Substitutions in a minibinder against a bacterial Knr4/Smi1-like protein

The target was a bacterial Knr4/Smi1-like domain-containing protein.

Target sequence: MNWREFKSLTESEWYDCDLYEGVCGYQIQPETRWNSGLTHNEIDSLQKKLGFSVPSMYRTFLSELNGFDQDCVDFQAETAPEIYGRICYQYPEDLENTKWLLEEIEQNRKYVNEALQLEGFPFDDIEGYIALYGHRALVVFKNKSLSPVISIVGTDVGVYGKSLEEYWKKELCVNSLG

Starting binder sequence: GKEIREIILWAREEYDPPKAQAYIERMFELLAQGEIPKVKELLQQFHDEFMPDEPFNVEEISDD

Predicted structure:
């Protein structure tokens, strides 16, 4: 997928998108845009902080797209004041803020391995993880051509996209807020 | 279903940490899919993580 086209498509859909106050969960606000991507030098610096190289598809993604320029909003089904949060992570700013997800993965590694195995991915070849959006994380293998994305909450773990491209199309091109 | 939804909404009002929000969002996704046993499992895990000193048994919650 061409990430510049993905950027244009998503920003076009967000320009005048509706917000639904009767639902729970974060929603992307109208007129949200992606932040500018990182330079190659900035990605190299990020890799040093992570302690591993990123998949090639993630490198091209991050060179074009690095989080949203405004928070998402959760109206909490009109039961409490709305809250705002950065649900699409940006780097390097969110390295500290995403440690909770990496800890969740570590605590539930058995279920992560099971989910990966079910979908035909290796699980003894993992170099690390990168939080992408909410409770979704990129699994980083020694094989940099692999880029599956898992969804993890406690013991509820699954492969949400078999590649980074499939994942972002699923996460942002299909409204799945329930 | 309705009783479970109200418990989830109460839990969300009480807890803000990103981890708690992830549990809550996933439980609403599963509830919308009709996956009640999985919602109950996650609600029990949520309680054990964030309110371990309070007694709670998810199996006493109505499925309706």
């Amino acid at each position: 997928m061409n990430w510049r086209e993905f950027k244009s498509l998503t920003e076009s859909e967000w320009y005048d998108c509706d917000l639904y106050e009767g639902v729970c969960g974060y929603q992307i606000q109208p007129e949200t845009r992606w932040n500018s991507g990182l330079t190659h030098n900035e990605i190299d610096s990020l890799q040093k902080k992570l302690g591993f190289s990123v998949p090639s598809m993630y490198r091209t993604f991050l060179s074009e797209l690095n989080g949203f320029d405004q928070d998402c909003v959760d109206f909490q089904a009109e039961t409490a004041p709305e809250i705002y949060g950065r649900i699409c992570y940006q780097y390097p700013e969110d390295l500290e803020n995403t440690k909770w997800l990496l800890e969740e993965i570590e605590q539930n590694r058995k279920y992560v391995n099971e989910a990966l195995q079910l979908e035909g991915f290796p699980f003894d070849d993992i170099e690390g993880y990168i939080a992408l959006y909410g409770h979704r994380a990129l699994v980083v293998f020694k094989n940099k051509s692999l880029s599956p994305v898992i969804s993890i909450v406690g013991t509820d773990v699954g492969v949400y996209g078999k590649s980074l491209e499939e994942y972002w199309k699923k996460e942002l091109c299909v409204n799945s807020l329930g | 279903g309705k009783e479970i939804r109200e418990i989830i909404l109460w839990a969300r009002e009480e807890y803000d940490p990103p981890k708690a929000q992830a549990y809550i969002e996933r439980m609403f996704e599963l509830l919308a899919q009709g996956e009640i046993p999985k919602v109950k499992e996650l609600l029990q895990q949520f309680h054990d993580e964030f309110m371990p000193d309070e007694p709670f048994n998810v199996e006493e919650i109505s499925d309706d």

All structures and effects on binding described here were computed, not measured.

The first design made the binder substitutions I8L/Q21R/E25N. I8 had no steady target contact, Q21 grazed the target's Y26, D74 and I83, and E25 lay against Y26 with its negative charge near D74. The substitutions were predicted to enhance affinity, and this design became the baseline. R21 rested against I83, N25 only brushed the target's G25, Y26 and D74, and L8 made no contact. Relief of the repulsion with D74 and the longer reach of arginine were both plausible reasons, though neither was tested alone.

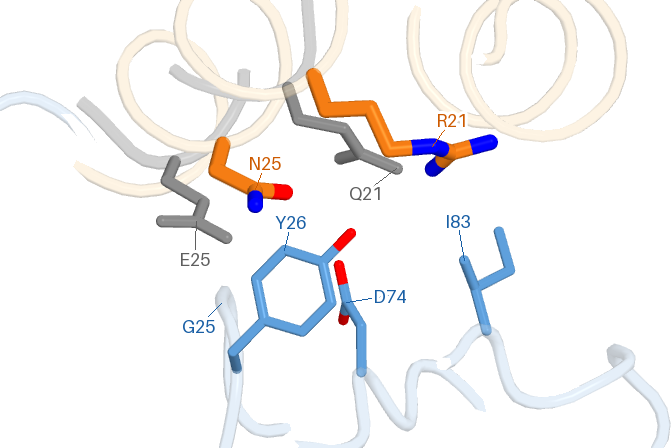
E25N and Q21R beside the target's G25, Y26, D74 and I83, with old side chains in gray, new ones in orange and target residues in blue. These views use one predicted model apiece and draw its polar contacts as dashes; a bond that most other predictions lack is treated as absent in the text.

The next design carried E14N/K19R. The binder's E14 made no steady contact, while K19, in helix 2, lay on the target's W100 and formed a salt bridge with E104. The binder ended up with weaker predicted binding, and the baseline stood. R19 kept the salt bridge and added a hydrogen bond to the target's Q107, but rested on E104 instead of W100; N14 touched nothing. Elsewhere, hydrogen bonds from the binder's Y23 to E104 and from its E41 to the target's T155 disappeared. Those losses may have outweighed the gain, but could not be assigned to either substitution.

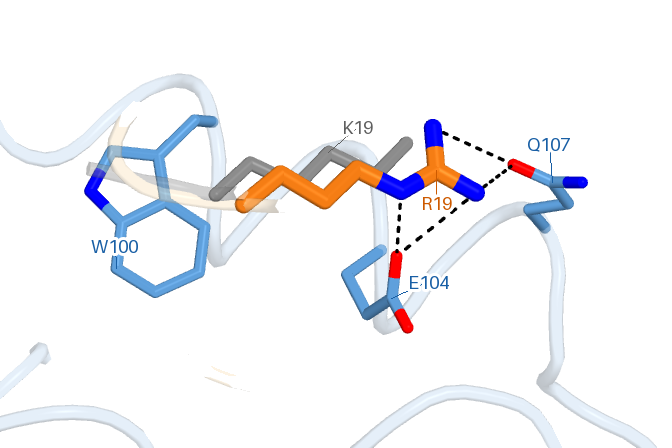
K19R with the target's W100, E104 and Q107.

In R21Q/Y23W/E35R/P55D, the binder's E35 and P55 were loop residues without target contacts, and R21 had rested on the target's I83. Y23 had lain against the target's V153 and G154, hydrogen bonding to E104 and the G154 backbone. Predicted binding deteriorated sharply. W23 still reached E104 but lost the backbone bond, Q21 merely grazed the target's Y26, and the loop residues remained out of contact. The binder's K19 also lost its salt bridge, and Q45 its bond to the target's T155 backbone. The bulkier tryptophan may have fitted the tyrosine's site poorly, with the loss of R21 adding to the cost.

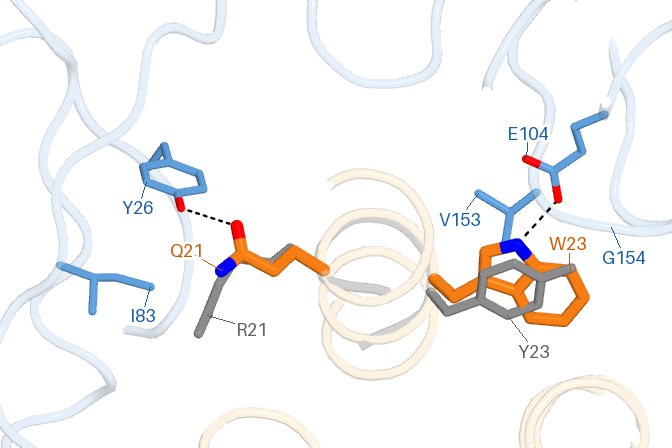
Y23W and R21Q with the target's Y26, I83, E104, V153 and G154.

A22N/Y23K/F28Y altered helix 2 of the binder, where A22 touched the target's W100 and H135, Y23 bridged E104 and G154, and F28 lay against C24. The substitutions were predicted to reduce affinity greatly. No reliable binding mode emerged, so the new contacts could not be read. Lysine might seem a natural partner for E104, but it lacks the ring that lay against V153 and G154. The other substitutions also put polar groups at previously nonpolar contacts, so any of them could have contributed.

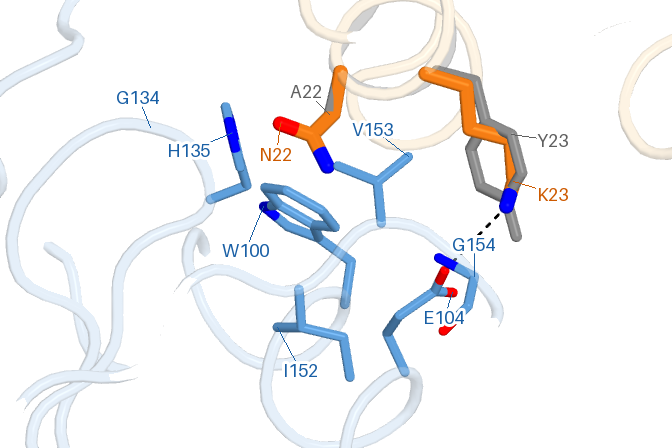
A22N and Y23K with target residues including W100, E104, H135, V153 and G154.

E13D/R21Q/Y23I/P37K followed. On the binder, E13 skimmed the target's A80, R21 contacted I83, Y23 held its bonds to E104 and G154, and P37 had no target partner. Here the binder was predicted to bind far worse, and it could not be placed with confidence. Isoleucine is hydrophobic but has no side-chain group for hydrogen bonding, which suggested that nonpolar bulk was not enough at position 23. The accompanying changes left that inference open.

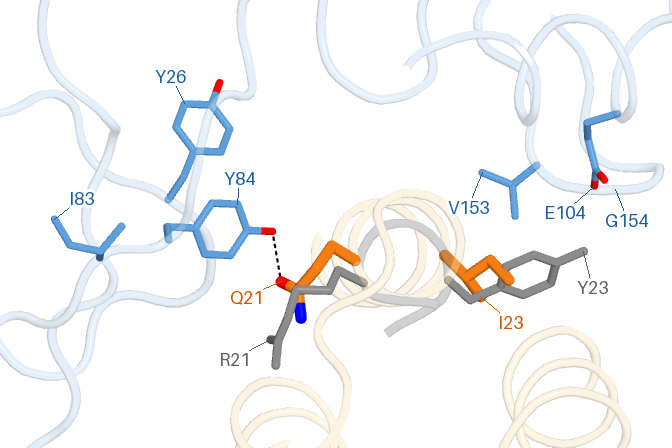
Y23I and R21Q with the target's Y26, I83, Y84, E104, V153 and G154.

The design E13N/P18A/K19R/L42M touched each binder helix. E13 had skimmed the target's A80, P18 and K19 had lain on W100, K19 had paired with E104, and L42 had rested against V153 and D156. Computed binding deteriorated greatly. The new residues largely kept their predecessors' partners, but the binder lost hydrogen bonds from Y23 to E104, from E41 to T155 and from Q45 to the T155 backbone. Small changes in shape may have unsettled helices 2 and 3, although the contacts singled out no substitution.

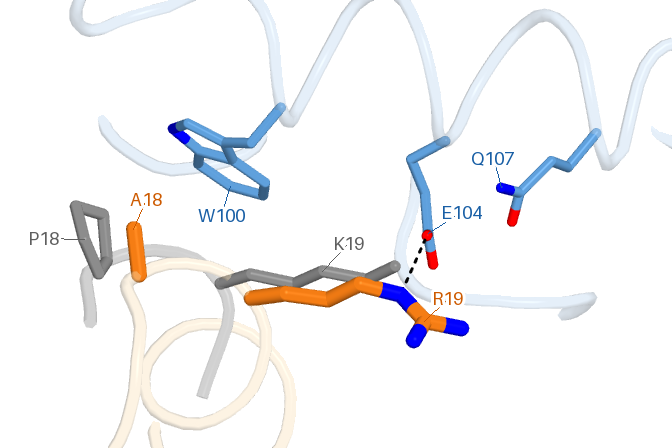
K19R and P18A with the target's W100, E104 and Q107.

K19R/E49L changed two binder residues near the target's E104. K19 formed a salt bridge with it while lying on W100, and E49, in helix 3, brought a like charge close to it. The pair was predicted to enhance affinity and became the baseline. R19 kept both W100 and the salt bridge and added a hydrogen bond to the target's Q107, while L49 made no steady contact. Removing an acid near E104 probably helped. Since K19R had also appeared in two poorer designs, its value seemed to depend on the accompanying changes, if it contributed at all.

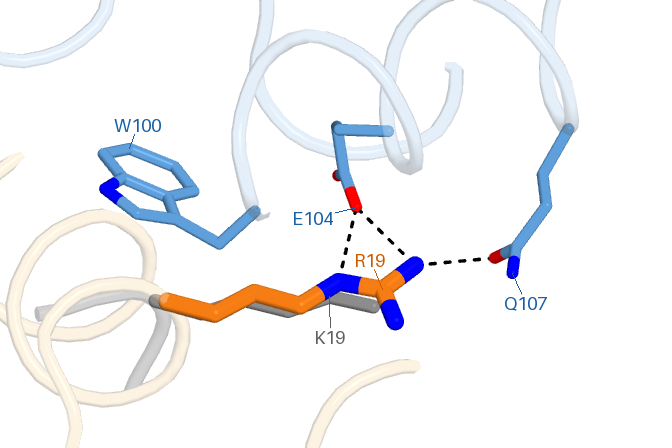
K19R beside the target's W100, E104 and Q107.

In K2R/Y15F/P17T/E41V, the binder's K2, Y15 and P17 had no steady target contacts, whereas E41 hydrogen bonded to the target's T155. With these changes the binder ended up with better predicted binding, and all four were carried into the baseline. V41 only grazed T155, and the other new residues stayed out of contact. The contacts did not explain the gain. Removing an acid near the target's D156, or adjusting the loop before helix 2, might have helped; the E41 hydrogen bond, at least, appeared dispensable.

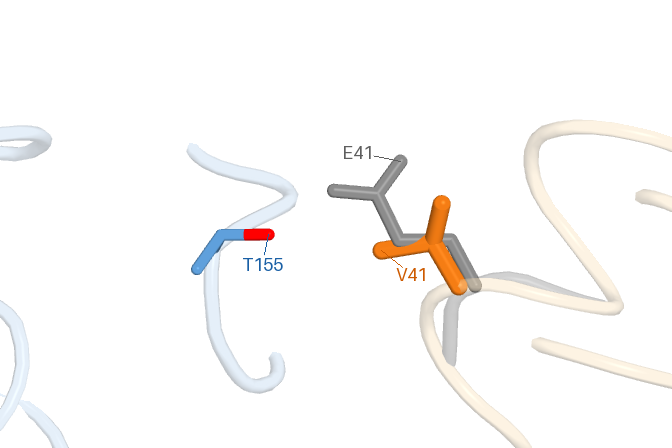
E41V with the target's T155.

R12K/Y23K/Q45Y replaced a well-connected residue in each binder helix. R12 formed a salt bridge with the target's D74, hydrogen bonded to the backbones of D74 and P81, and lay against Q76 and I83. Y23 bridged E104 and G154, and Q45 hydrogen bonded to the side chain and backbone of T155. Predicted binding deteriorated severely, with no dependable placement of the binder. Lysine keeps arginine's charge but lacks the broad, flat group that can bond in several directions. With Y23 and Q45 replaced as well, the loss could not be apportioned.

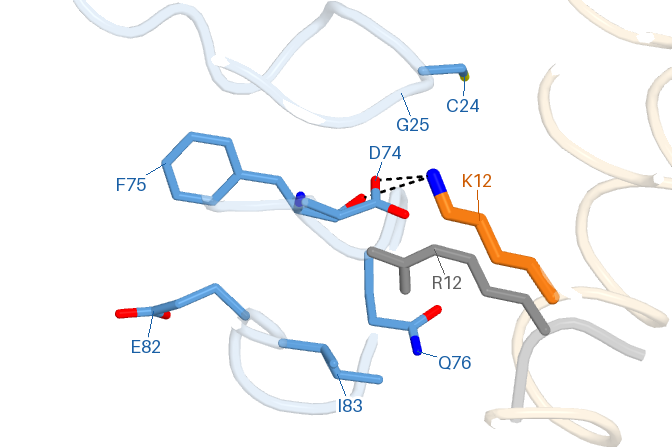
R12K with target residues including C24, D74, Q76 and I83.

L9F/E13D lay in helix 1 of the binder, where L9 brushed the target's Q76 and E13 now rested on P81. The substitutions were predicted to reduce affinity. F9 reached the target's C24, the shorter D13 lost contact, and the binder's R21 gained contacts with the target's Y84. Meanwhile R12, which sits between the substituted positions, lost its backbone bonds to D74 and P81 and its contact with I83. Disturbing that arginine probably cost more than the new contacts returned.

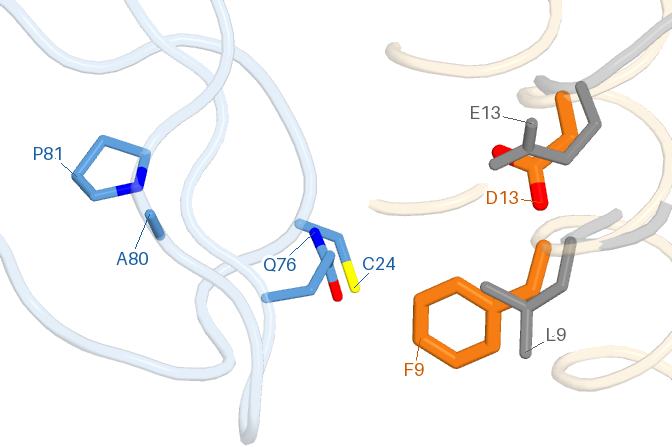
L9F and E13D with the target's C24, Q76, A80 and P81.

Next came R5K/P18H/N25Q/L42I. The binder's R5 had grazed the target's Q76, P18 had lain on W100, N25 had skimmed G25, Y26 and D74, and L42 had contacted V153 and D156. The resulting binder was expected to bind worse than the baseline. H18 stayed on W100, but K5 lost Q76, Q25 lost D74, and I42 kept only D156. Isoleucine branches closer to the backbone than leucine, which may have kept it from V153, though the decline could have come from several small losses together.

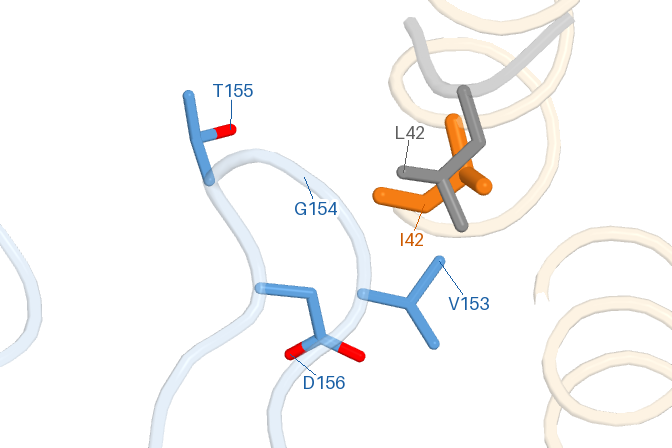
L42I with the target's V153, G154, T155 and D156.

In P18I/F28A/L49P, the binder's P18 had rested on the target's W100, F28 on C24, and L49 very lightly on Q107. Modelled binding deteriorated. The binder shifted on the target: I18 left W100 for Y26, I87 and G134, while A28 and P49 made no contact. Some new contacts formed, but the binder's R12 again lost its backbone bonds and I83. A larger side chain at position 18, the missing ring at 28 or a proline straining helix 3 could each have caused the shift.

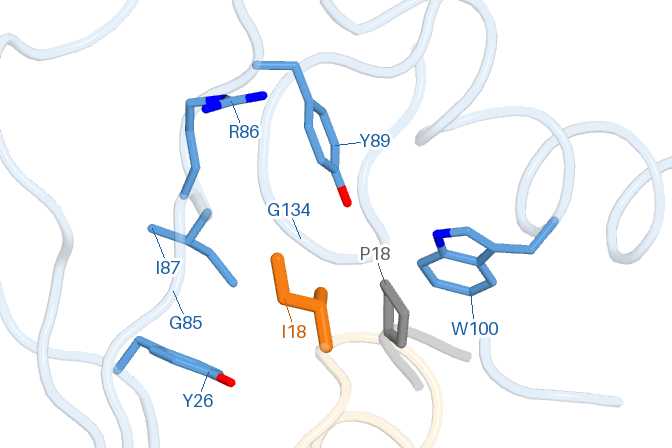
P18I with target residues including Y26, I87, W100 and G134.

L9Y/R12M/L42F/Q45M changed helices 1 and 3 of the binder. L9 had brushed the target's Q76, R12 had bonded to D74 and P81, L42 had lain against V153 and D156, and Q45 had bonded to T155. The substitutions were predicted to reduce affinity greatly. Y9 contacted the target's Q76 and A77, M12 still lay against Q76 and I83, and F42 kept leucine's partners, while M45 hardly reached T155. The polar bonds from positions 12 and 45 were gone, and packing apparently could not replace them.

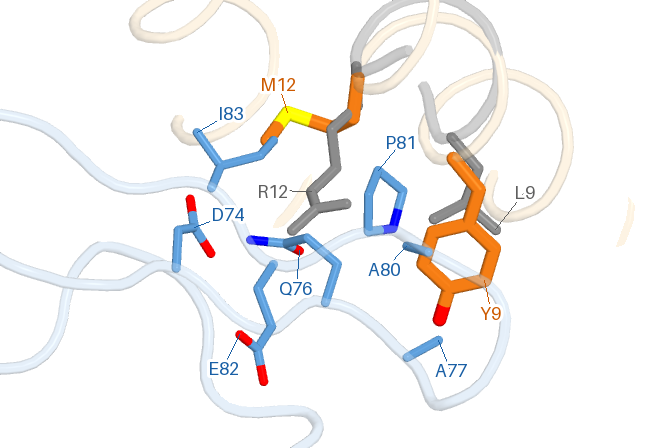
R12M and L9Y with target residues including D74, Q76, A77, P81 and I83.

R12I/L42E replaced the binder's arginine at the target's D74 and P81 and its leucine at V153 and D156. This binder ended up with far weaker predicted binding. I12 only skimmed the target's Q76. E42 kept V153 and gained a hydrogen bond to the D156 backbone, but put a negative charge beside that aspartate. The lost arginine bonds and the new repulsion were both likely costs.

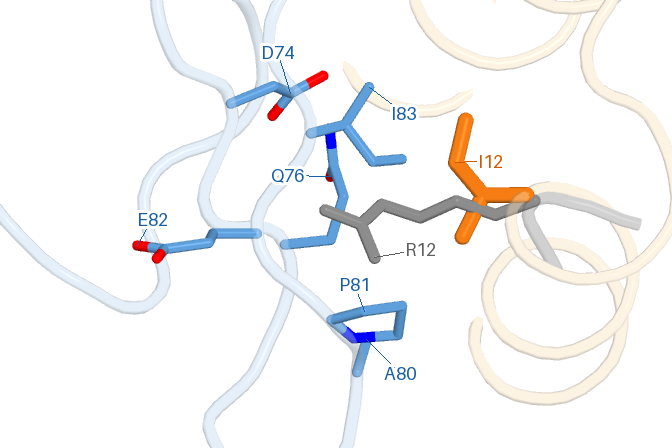
R12I with target residues including D74, Q76, P81 and I83.

R12F/Q45F put aromatic rings where the binder's R12 had bonded to the target's D74 and P81 and its Q45 to T155. Computed binding deteriorated by a wide margin. F12 lay against the target's D74, Q76 and I83, and F45 against G154, but neither ring could form the former hydrogen bonds. As with methionine, covering the surface seemed insufficient where the target offered polar groups to be paired.

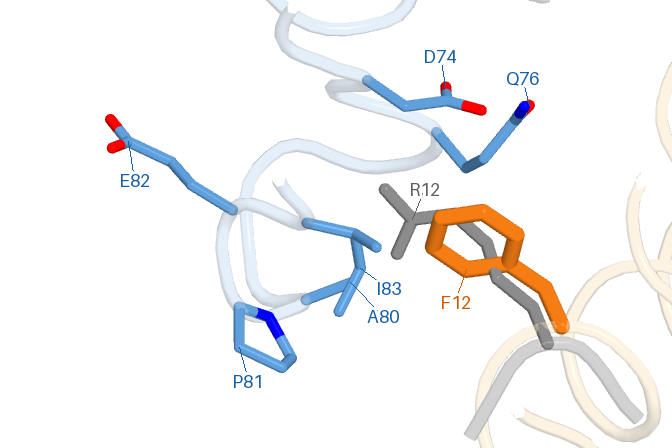
R12F with target residues including D74, Q76, P81 and I83.

In R19N/R21V/L42N, the binder's R19 had engaged the target's W100, E104 and Q107, R21 had rested on I83, and L42 had contacted V153 and D156. The substitutions were predicted to reduce affinity severely, and no trustworthy complex was obtained. The shorter residues at 19 and 21 probably could not reach the same partners, N19 had no charge to offer E104, and N42 made a hydrophobic contact polar. Their separate effects were unknown.

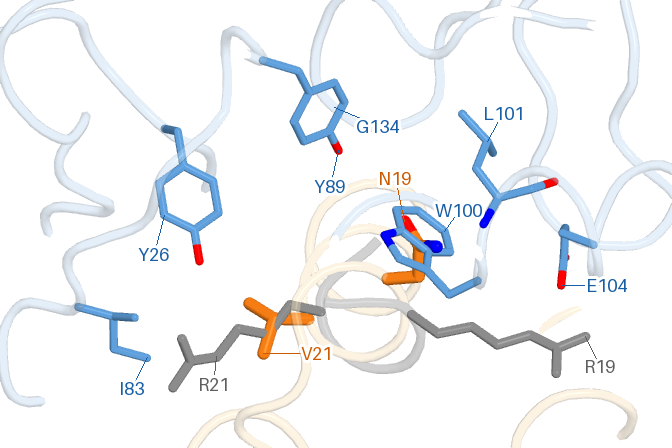
R19N and R21V laid onto the baseline's pose, with target residues including Y26, I83, W100 and E104.

R21Y/L30T altered helix 2, where the binder's R21 lay on the target's I83 and L30 grazed D156. The binder was predicted to bind worse. Y21 contacted both I83 and the target's Y26, while T30 touched nothing. The binder gained a salt bridge from R5 to the target's E78 and a hydrogen bond from R26 to H135, but R12 lost its bond to P81 and L42 lost V153 and D156. Those established contacts may have been worth more than their replacements.

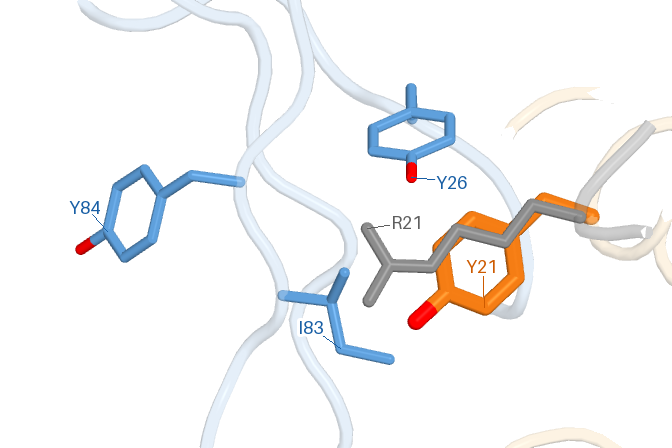
R21Y with the target's Y26, I83 and Y84.

The best design was therefore the baseline carrying K2R/I8L/Y15F/P17T/K19R/Q21R/E25N/E41V/E49L. It was predicted to bind far better than the starting binder, with a confidently modelled interface.

Final binder sequence: GREIREILLWAREEFDTPRARAYINRMFELLAQGEIPKVKVLLQQFHDLFMPDEPFNVEEISDD

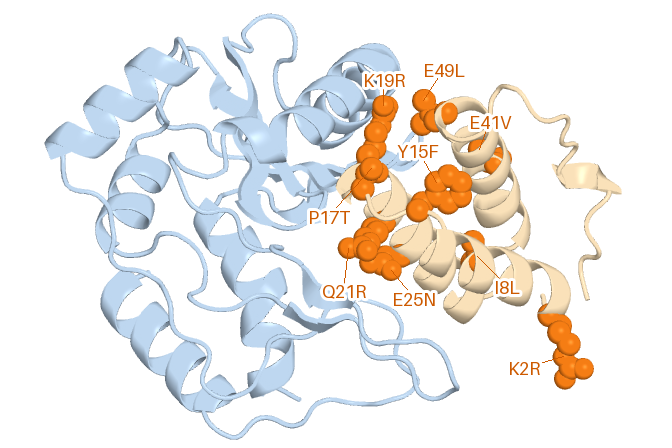
The final complex, with the target in pale blue, the binder in pale orange and side chains that differ from the start as orange spheres.

The predictions favored a binder that paired the target's acidic side chains and exposed backbone with long polar residues. In helix 1, that meant R12 at the target's D74 and P81, with E13 resting on P81. In helix 2, it meant a tyrosine at 23 bridging E104 and G154, a basic residue at 19 for E104, and R26 paired with D156. Compact P18 and A22 lay on the target's W100, R21 reached I83, and F28 covered C24. In helix 3, the preferred residues were leucine at 42 against V153 and D156 and glutamine at 45 bonded to T155.

The predictions disfavored acidic binder residues near the target's D74, E104 and D156, and each improved design removed an acid, at 25, 49 or 41. They also disfavored trading hydrogen bonds for hydrophobic bulk at 12, 23 or 45, and neighboring changes that pulled R12 off the target's backbone. Because substitutions always came in groups, and Q45 was only ever changed together with R12, these preferences remained inferences from combinations.